The binder covers a patch of strands and loops on a bacterial FHA domain-containing protein, where exposed hydrophobic side chains lie among charged ones. It is a 72-residue minibinder that lays two helices against this surface. The structures and binding outcomes here are all predictions, with no affinity measurements behind them.

Target: MKRREETMPKLSISGDNGKNKEIPLPPQNFHIGRNEKNDLVLPDKTVSRQHARLLFNSDLHLWQIENLSTTNPVFHNDKQLVKPSLLFDQDVIEIGIYTLTFADDERLSDE

Starting binder: DRRERRRALYPIIDRYDDAFQEIGFELLEELEELKEEEGEEEAEEIDELERRLAEVLRATRVIFKRMKRLVQ

Here is the predicted structure of the unmutated complex.
């Protein structure tokens, strides 16, 4: 078994109030929304209770994002997400007042 | 003028980036469905094609982001 890598994909979160956080993404489904049952809770009225989901395909090592809200948008790289799409390193996700940056740099050596 | 050329290139790069990712993801989904209908030998070949396509999608995403940064 390979030694555990210290770099895991992660979300960097910023909102209007200037709070910044980094949340690691384990290799499993990850839910985002206003409701406290989500894996990432974004407690603002601009966010649906169950707003978005990240899905991980371990066979292909690919992440995708899906909008679960019927009333509120998700923007992916400045475009409204209308169907599931792939997430890659440095992709930007906008949910309500929050801006999330997806980081997954160990797979691509992107320097 | 360099600024005008950069302004013209960004949307072209962005459109190719979007289309490549969208079509690539759709192809991955179709290949997975085909794999479930095929025998073991074809399924192994489809697995390999899916892995190579995923590698291509990751690599091209990096390239397009670097191009966008260059012309920004």
């Amino acid at each position: 078994m390979k030694r555990r890598e210290e770099t895991m994909p992660k979300l960097s979160i910023s909102g209007d109030n200037g709070k910044n956080k980094e949340i690691p993404l384990p290799p499993q489904n990850f839910h985002i929304g206003r409701n406290e049952k989500n894996d990432l809770v974004l407690p603002d009225k601009t966010v649906s209770r169950q707003h978005a989901r990240l899905l991980f395909n371990s066979d292909l090592h690919l992440w995708q994002i899906e909008n679960l809200s019927t009333t509120n948008p998700v923007f992916h790289n400045d475009k409204q997400l209308v169907k599931p799409s792939l997430l890659f390193d440095q992709d930007v996700i906008e949910i309500g007042i929050y801006t999330l940056t997806f980081a997954d740099d160990e797979r691509l050596s992107d320097e | 003028d360099r600024r005008e050329r950069r302004r013209a290139l960004y949307p072209i790069i962005d459109r190719y980036d979007d289309a490549f990712q969208e079509i690539g993801f759709e192809l991955l989904e179709e290949l997975e469905e085909l794999k479930e209908e095929e025998g073991e030998e074809e399924a192994e070949e489809i697995d390999e094609l899916e892995r190579r396509l995923a590698e291509v999608l990751r690599a091209t995403r990096v390239i397009f982001k670097r191009m966008k940064r260059l012309v920004q």

Each trial mutates the incumbent, the best design so far, and is compared with it.

## Trial 1: positions 18, 22 and 28

D18→H + E22→Q + L28→F likely gives a far poorer binder than the starting design. In the first helix, D18 and E22 form salt bridges with the target's K79 and K83, while L28 grazes its L60 and L62. The variant cannot be placed reliably on the target. Removing two acids and adding a bulky ring could each do harm, and we cannot separate them.

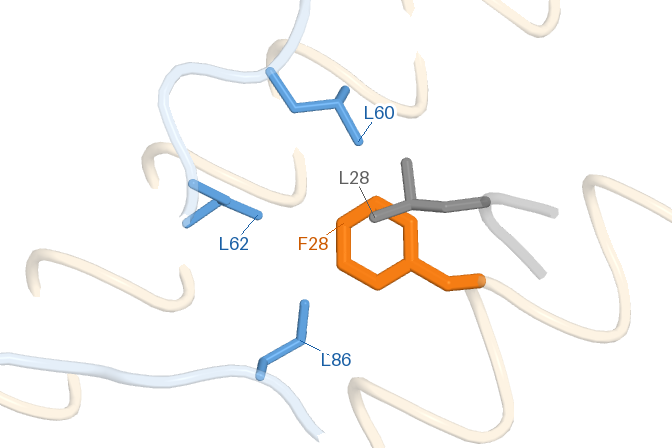
L28→F beside the target's L60, L62 and L86, with the old side chain gray, the new one orange and target residues blue. Throughout, dashed lines are the polar contacts of just the one model drawn; some don't hold up in repeat predictions, and the text doesn't count them.

## Trial 2: positions 22, 25 and 50

E22→D + F25→L + E50→M makes predicted binding stronger. The shorter D22 gives up the salt bridge to the target's K83. L25 still rests against the target's Q64, S85 and L86, though it loses the ring's contact with P84. In the second helix, M50 meets the target's L60 as E50 did, and a nonpolar side chain plausibly suits that leucine better. The credit is shared, and all three are carried forward.

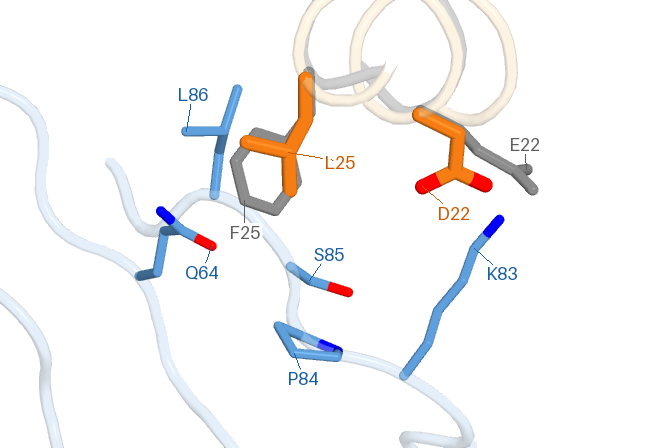
F25→L and E22→D near the target's Q64, K83, P84, S85 and L86.

## Trial 3: positions 14, 57 and 62

With D14→T + L57→Y + V62→I, recognition of the target is expected to deteriorate. T14 loses the salt bridge to the target's K79. Y57 keeps the leucine's contact with the target's F88 and reaches L86, and I62 just brushes the target's E106. Elsewhere, the binder's L25 picks up P84 while its Q21 leaves F88. The lost charge pair or the larger ring may outweigh the added contacts.

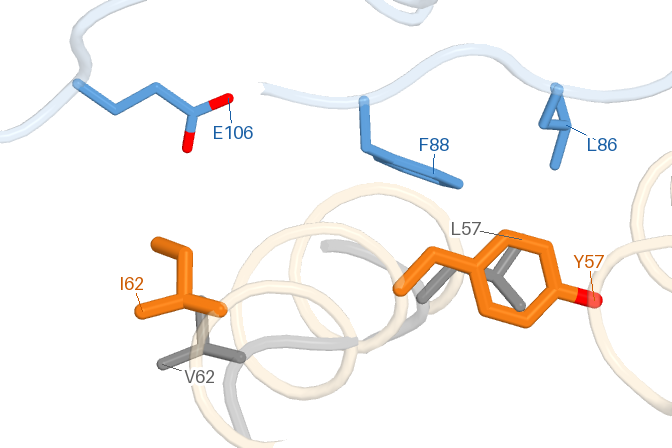
L57→Y and V62→I with the target's L86, F88 and E106.

## Trial 4: positions 21 and 65

Q21→S + K65→N is likely a better binder than the incumbent. Q21 lies against the target's F88, and K65 hydrogen-bonds to the backbone of its D89. Their shorter replacements only skim the surface, S21 near L86 and F88, and N65 near D89 and Q90. The contacts do not explain the gain, but both mutations join the incumbent.

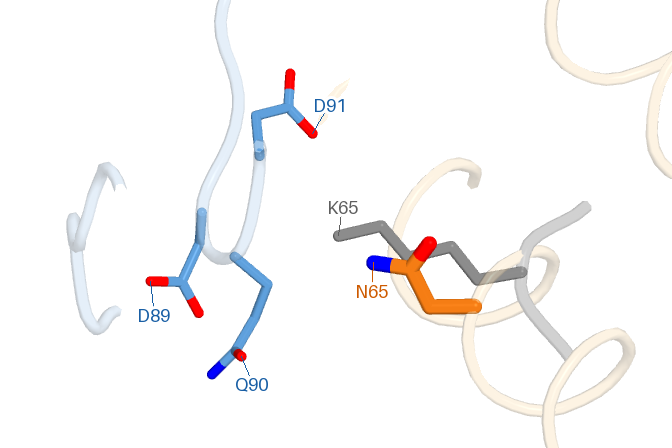
K65→N beside the target's D89, Q90 and D91.

## Trial 5: positions 58 and 61

R58→T + R61→F makes predicted binding much weaker. Both second-helix arginines lean on the target's F88. R58 also hydrogen-bonds to the backbone of the target's L60 and H61, and R61 forms a salt bridge with its D91. Arginine can lie along an aromatic ring while its tip makes polar bonds, a combination neither replacement offers at that reach. The variant has no dependable docked position.

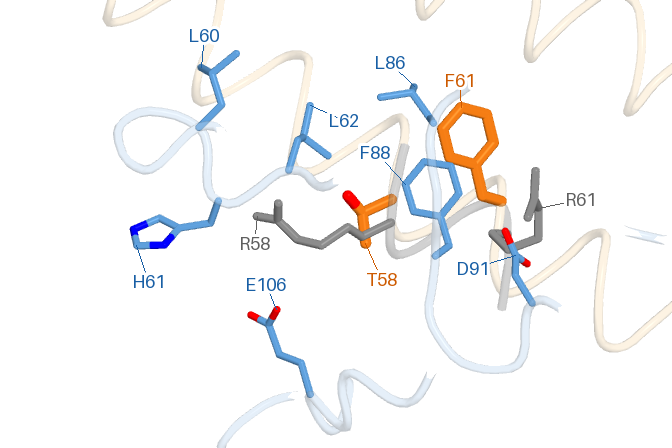
R58→T and R61→F laid onto the earlier design's pose, with the target's L60, H61, L62, L86, F88, D91 and E106.

## Trial 6: positions 51 and 59

Should R51→I + A59→K be made, predicted recognition stays about the same. I51, like the arginine, only grazes the target's D59 and L60. The binder's A59 brushes the target's L108, and K59 finds no lasting partner. These positions look peripheral, and neither mutation is kept.

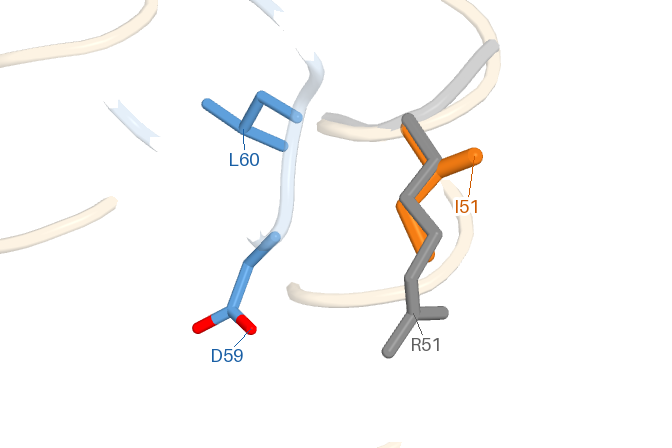
R51→I next to the target's D59 and L60.

## Trial 7: positions 18, 40 and 68

D18→S + E40→G + K68→E is likely a poorer binder than the incumbent. S18 hydrogen-bonds to the target's K79, but lacks the aspartate's packing and salt bridge. Binder positions 40 and 68 make no steady target contact before or after. The slimmer contact with K79 may matter, but so may putting glycine, a poor helix former, into the second helix.

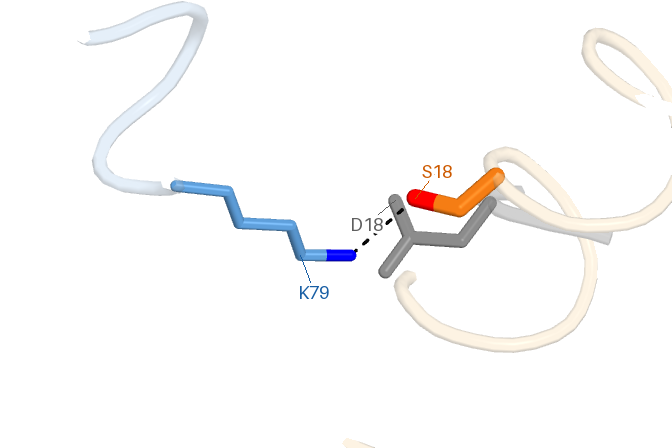
D18→S beside the target's K79.

## Trial 8: positions 28 and 51

L28→V + R51→Q makes modelled binding much weaker. V28 still touches the target's L60, as L28 does in the incumbent, and Q51 gains a hydrogen bond to the backbone of the target's D59. The binder's D22 also gains contacts with K83 and S85, and its L25 with P84, so lost contacts are not the explanation. Since position 51 accepted isoleucine, I suspect the shorter, branched valine, though glutamine is not cleared.

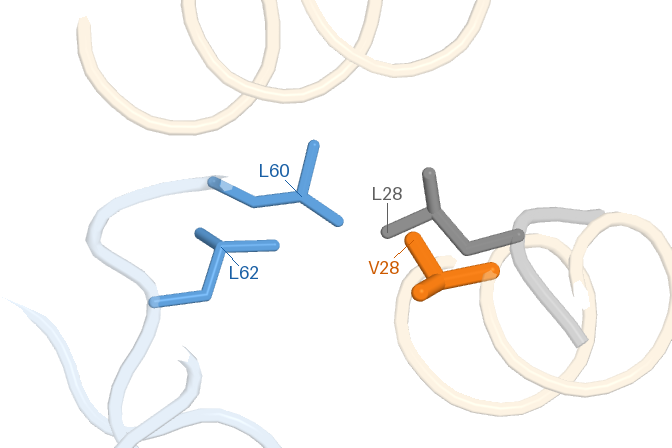
L28→V with the target's L60 and L62.

## Trial 9: positions 14 and 61

With D14→M + R61→F, recognition is predicted to deteriorate sharply. The mutations remove the charges that pair with the target's K79 and D91, and no reliable binding arrangement emerges. R61→F has now accompanied a large loss even with the binder's R58 intact. However, losing D14 also accompanied the decline in trial 3, so either could be responsible.

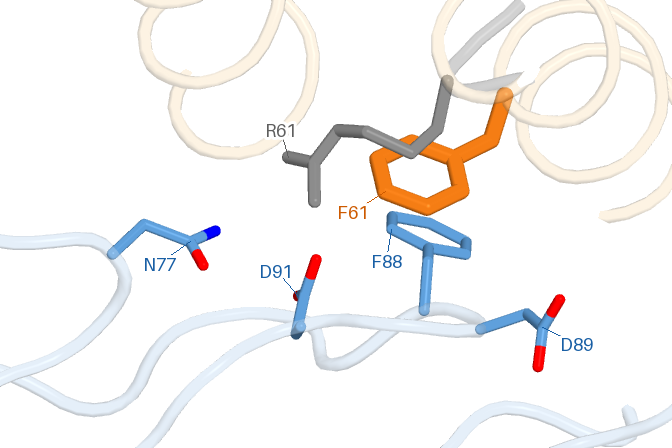
R61→F near the target's N77, F88, D89 and D91.

## Trial 10: positions 25, 54 and 58

L25→F + A54→N + R58→K is likely a far poorer binder than the incumbent, and its placement on the target is uncertain. The starting design docked with F25, so that reversion seems the least suspect. A54 sits against the target's L60 and L62, where a larger, polar asparagine may fit badly. K58 keeps the charge but lacks the flat, branched tip with which arginine can bind the backbone of the target's L60 and H61.

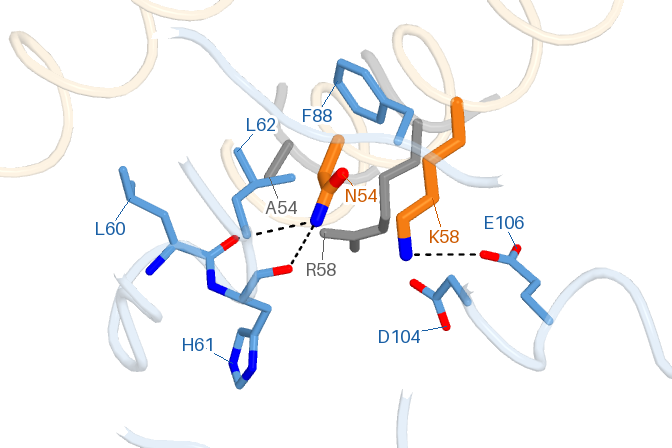
R58→K and A54→N with the target's L60, H61, L62, F88, D104 and E106.

## Trial 11: positions 18 and 58

D18→Y + R58→Y makes predicted binding much weaker. Y18 lies against the target's K79 without a salt bridge. Y58 keeps contact with the target's F88, reaches R107 and hydrogen-bonds to the backbone of D104, but abandons the backbone of L60 and H61. Those original bonds may be what makes arginine valuable here, although Y18 could share the blame.

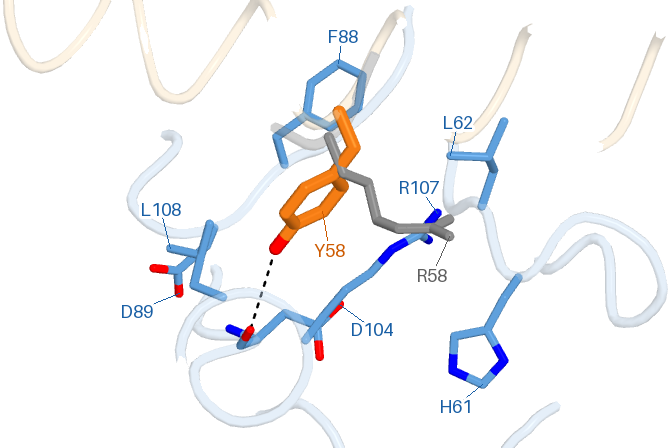
R58→Y among the target's H61, L62, F88, D89, D104, R107 and L108.

## Trial 12: positions 57 and 61

Should L57→F + R61→H be made, recognition is expected to fall off steeply. F57 touches the target's L86 as well as F88. The binder's new H61 stays against F88 and hydrogen-bonds to D91 and the backbone of D89, but the salt bridge is gone. The binder's S21 adds a backbone-to-backbone bond with L86, and its L25 reaches P84. Mostly neutral histidine may be a poor substitute opposite D91, or a ring at 57 may disturb the fit, as it may have in trial 3.

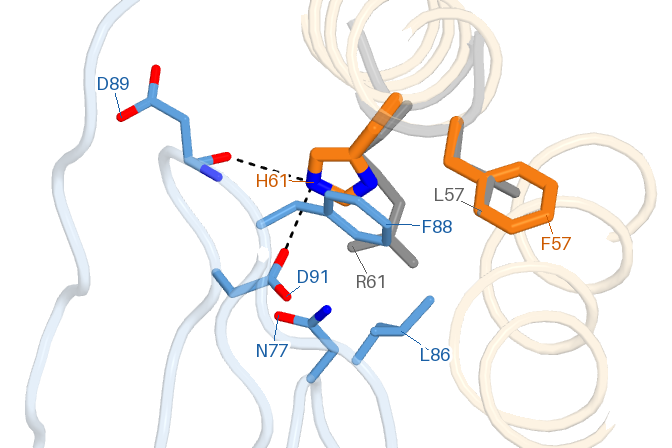
R61→H and L57→F with the target's N77, L86, F88, D89 and D91.

## Trial 13: positions 1 and 60

D1→S + T60→A is likely a better binder than the incumbent. Neither the binder's N-terminal residue nor its position 60, in the second helix, holds a target contact before or after. Alanine favors helix more than threonine does, so the gain may come from the binder's own fold, but that is an inference. Both mutations are carried forward.

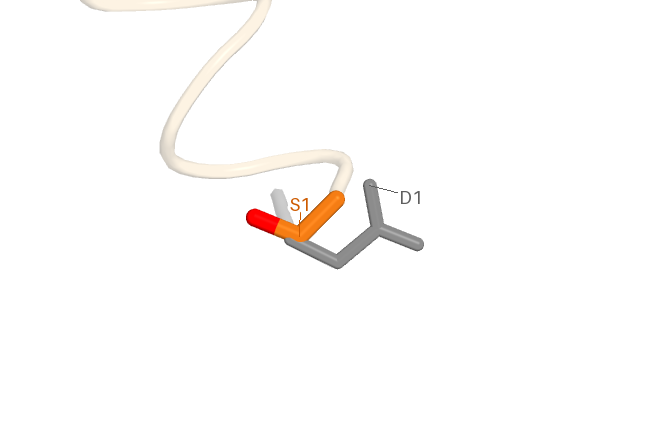
D1→S, with no target residue close enough to be drawn.

## Trial 14: positions 18 and 52

D18→T + R52→E leaves predicted binding essentially unchanged. T18 trades the salt bridge with the target's K79 for a hydrogen bond and still nestles against the lysine. The charge reversal at binder position 52 involves no steady target contact, while the binder's A54 loses touch with the target's L60. The incumbent stays.

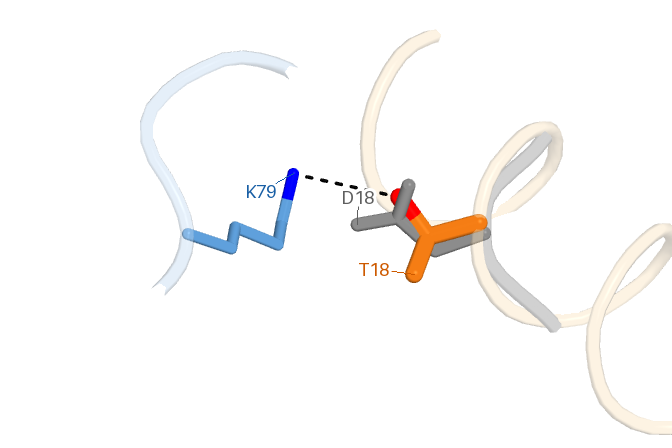
D18→T beside the target's K79.

## Trial 15: positions 18 and 37

With D18→T + E37→R, recognition is expected to continue much as before. T18 rests against the target's K79, this time without the hydrogen bond, and position 37 in the first helix has no steady target partner with either charge. The salt bridge from position 18 looks dispensable, perhaps because the binder's D14 still pairs with that lysine.

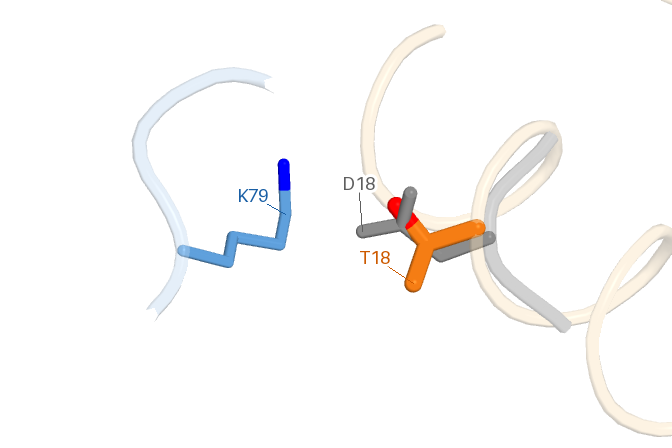
D18→T with the target's K79.

## Trial 16: positions 18 and 19

D18→T + A19→S is likely on par with the incumbent. T18 again keeps the contact with the target's K79 without the charge pair. Its neighbor at 19 makes no lasting target contact as alanine or serine, so the added hydroxyl has no evident role in the interface.

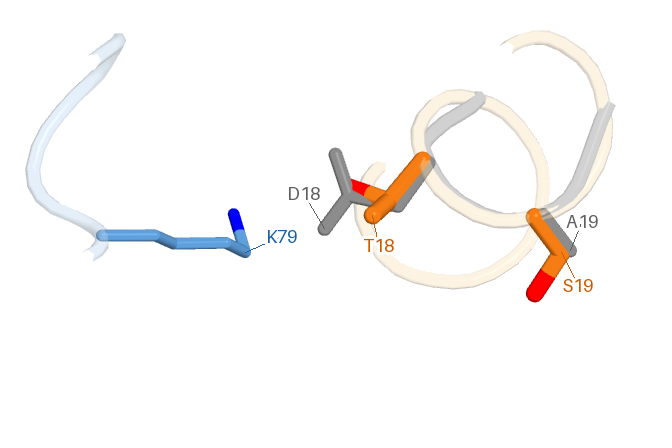
D18→T and A19→S near the target's K79.

## Trial 17: positions 18 and 29

D18→T + E29→N makes no appreciable difference to predicted binding. T18 lies against the target's K79, and N29 gives up the glutamate's glancing contact with the target's Q64. With four different partners, threonine at 18 has matched the incumbent without beating it, so D18 stays.

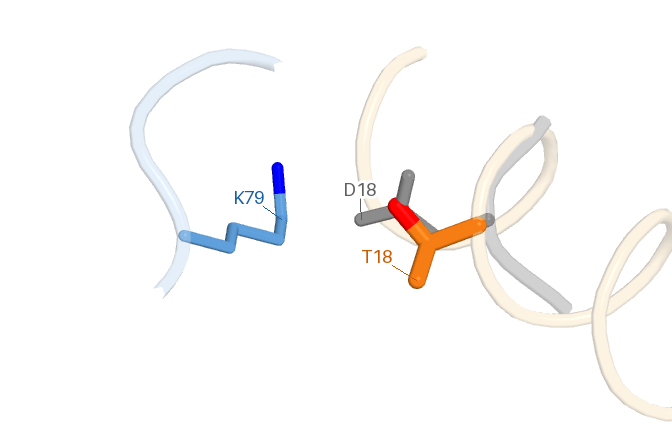
D18→T next to the target's K79.

## The best design

The best design comes from trial 13 and carries D1→S + Q21→S + E22→D + F25→L + E50→M + T60→A + K65→N. It is predicted to bind far better than the starting design, and its interface is modelled with confidence.

Final binder: SRRERRRALYPIIDRYDDAFSDIGLELLEELEELKEEEGEEEAEEIDELMRRLAEVLRAARVIFNRMKRLVQ

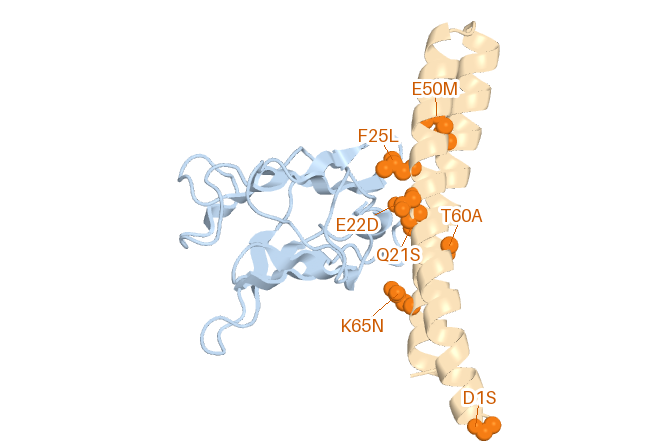
The whole final complex, with the target pale blue, the binder pale orange and side chains that differ from the start as orange spheres.

## What this target wants

The predictions favor arginines at binder positions 58 and 61, both against the target's F88, with R58 bonded to the backbone of L60 and H61 and R61 paired with D91. Every variant replacing either fared far worse, though always with another mutation present.

Around them, the predictions favor aliphatic side chains: the binder's L25 against the target's Q64, S85 and L86, L28 and M50 against L60, a small A54 against L60 and L62, and L57 against F88. Rings at 28 or 57, valine at 28 and asparagine at 54 appeared only in poorer designs and are best avoided.

Opposite the target's K79, the predictions favor keeping the acid at binder position 14. Position 18 accepts aspartate or threonine, whereas histidine, serine and tyrosine came with losses. At the rim, short polar residues suffice at 21, 22 and 65, and position 51 takes arginine or isoleucine. Extra contacts alone are a poor guide, since several variants gained them and were still predicted to bind worse.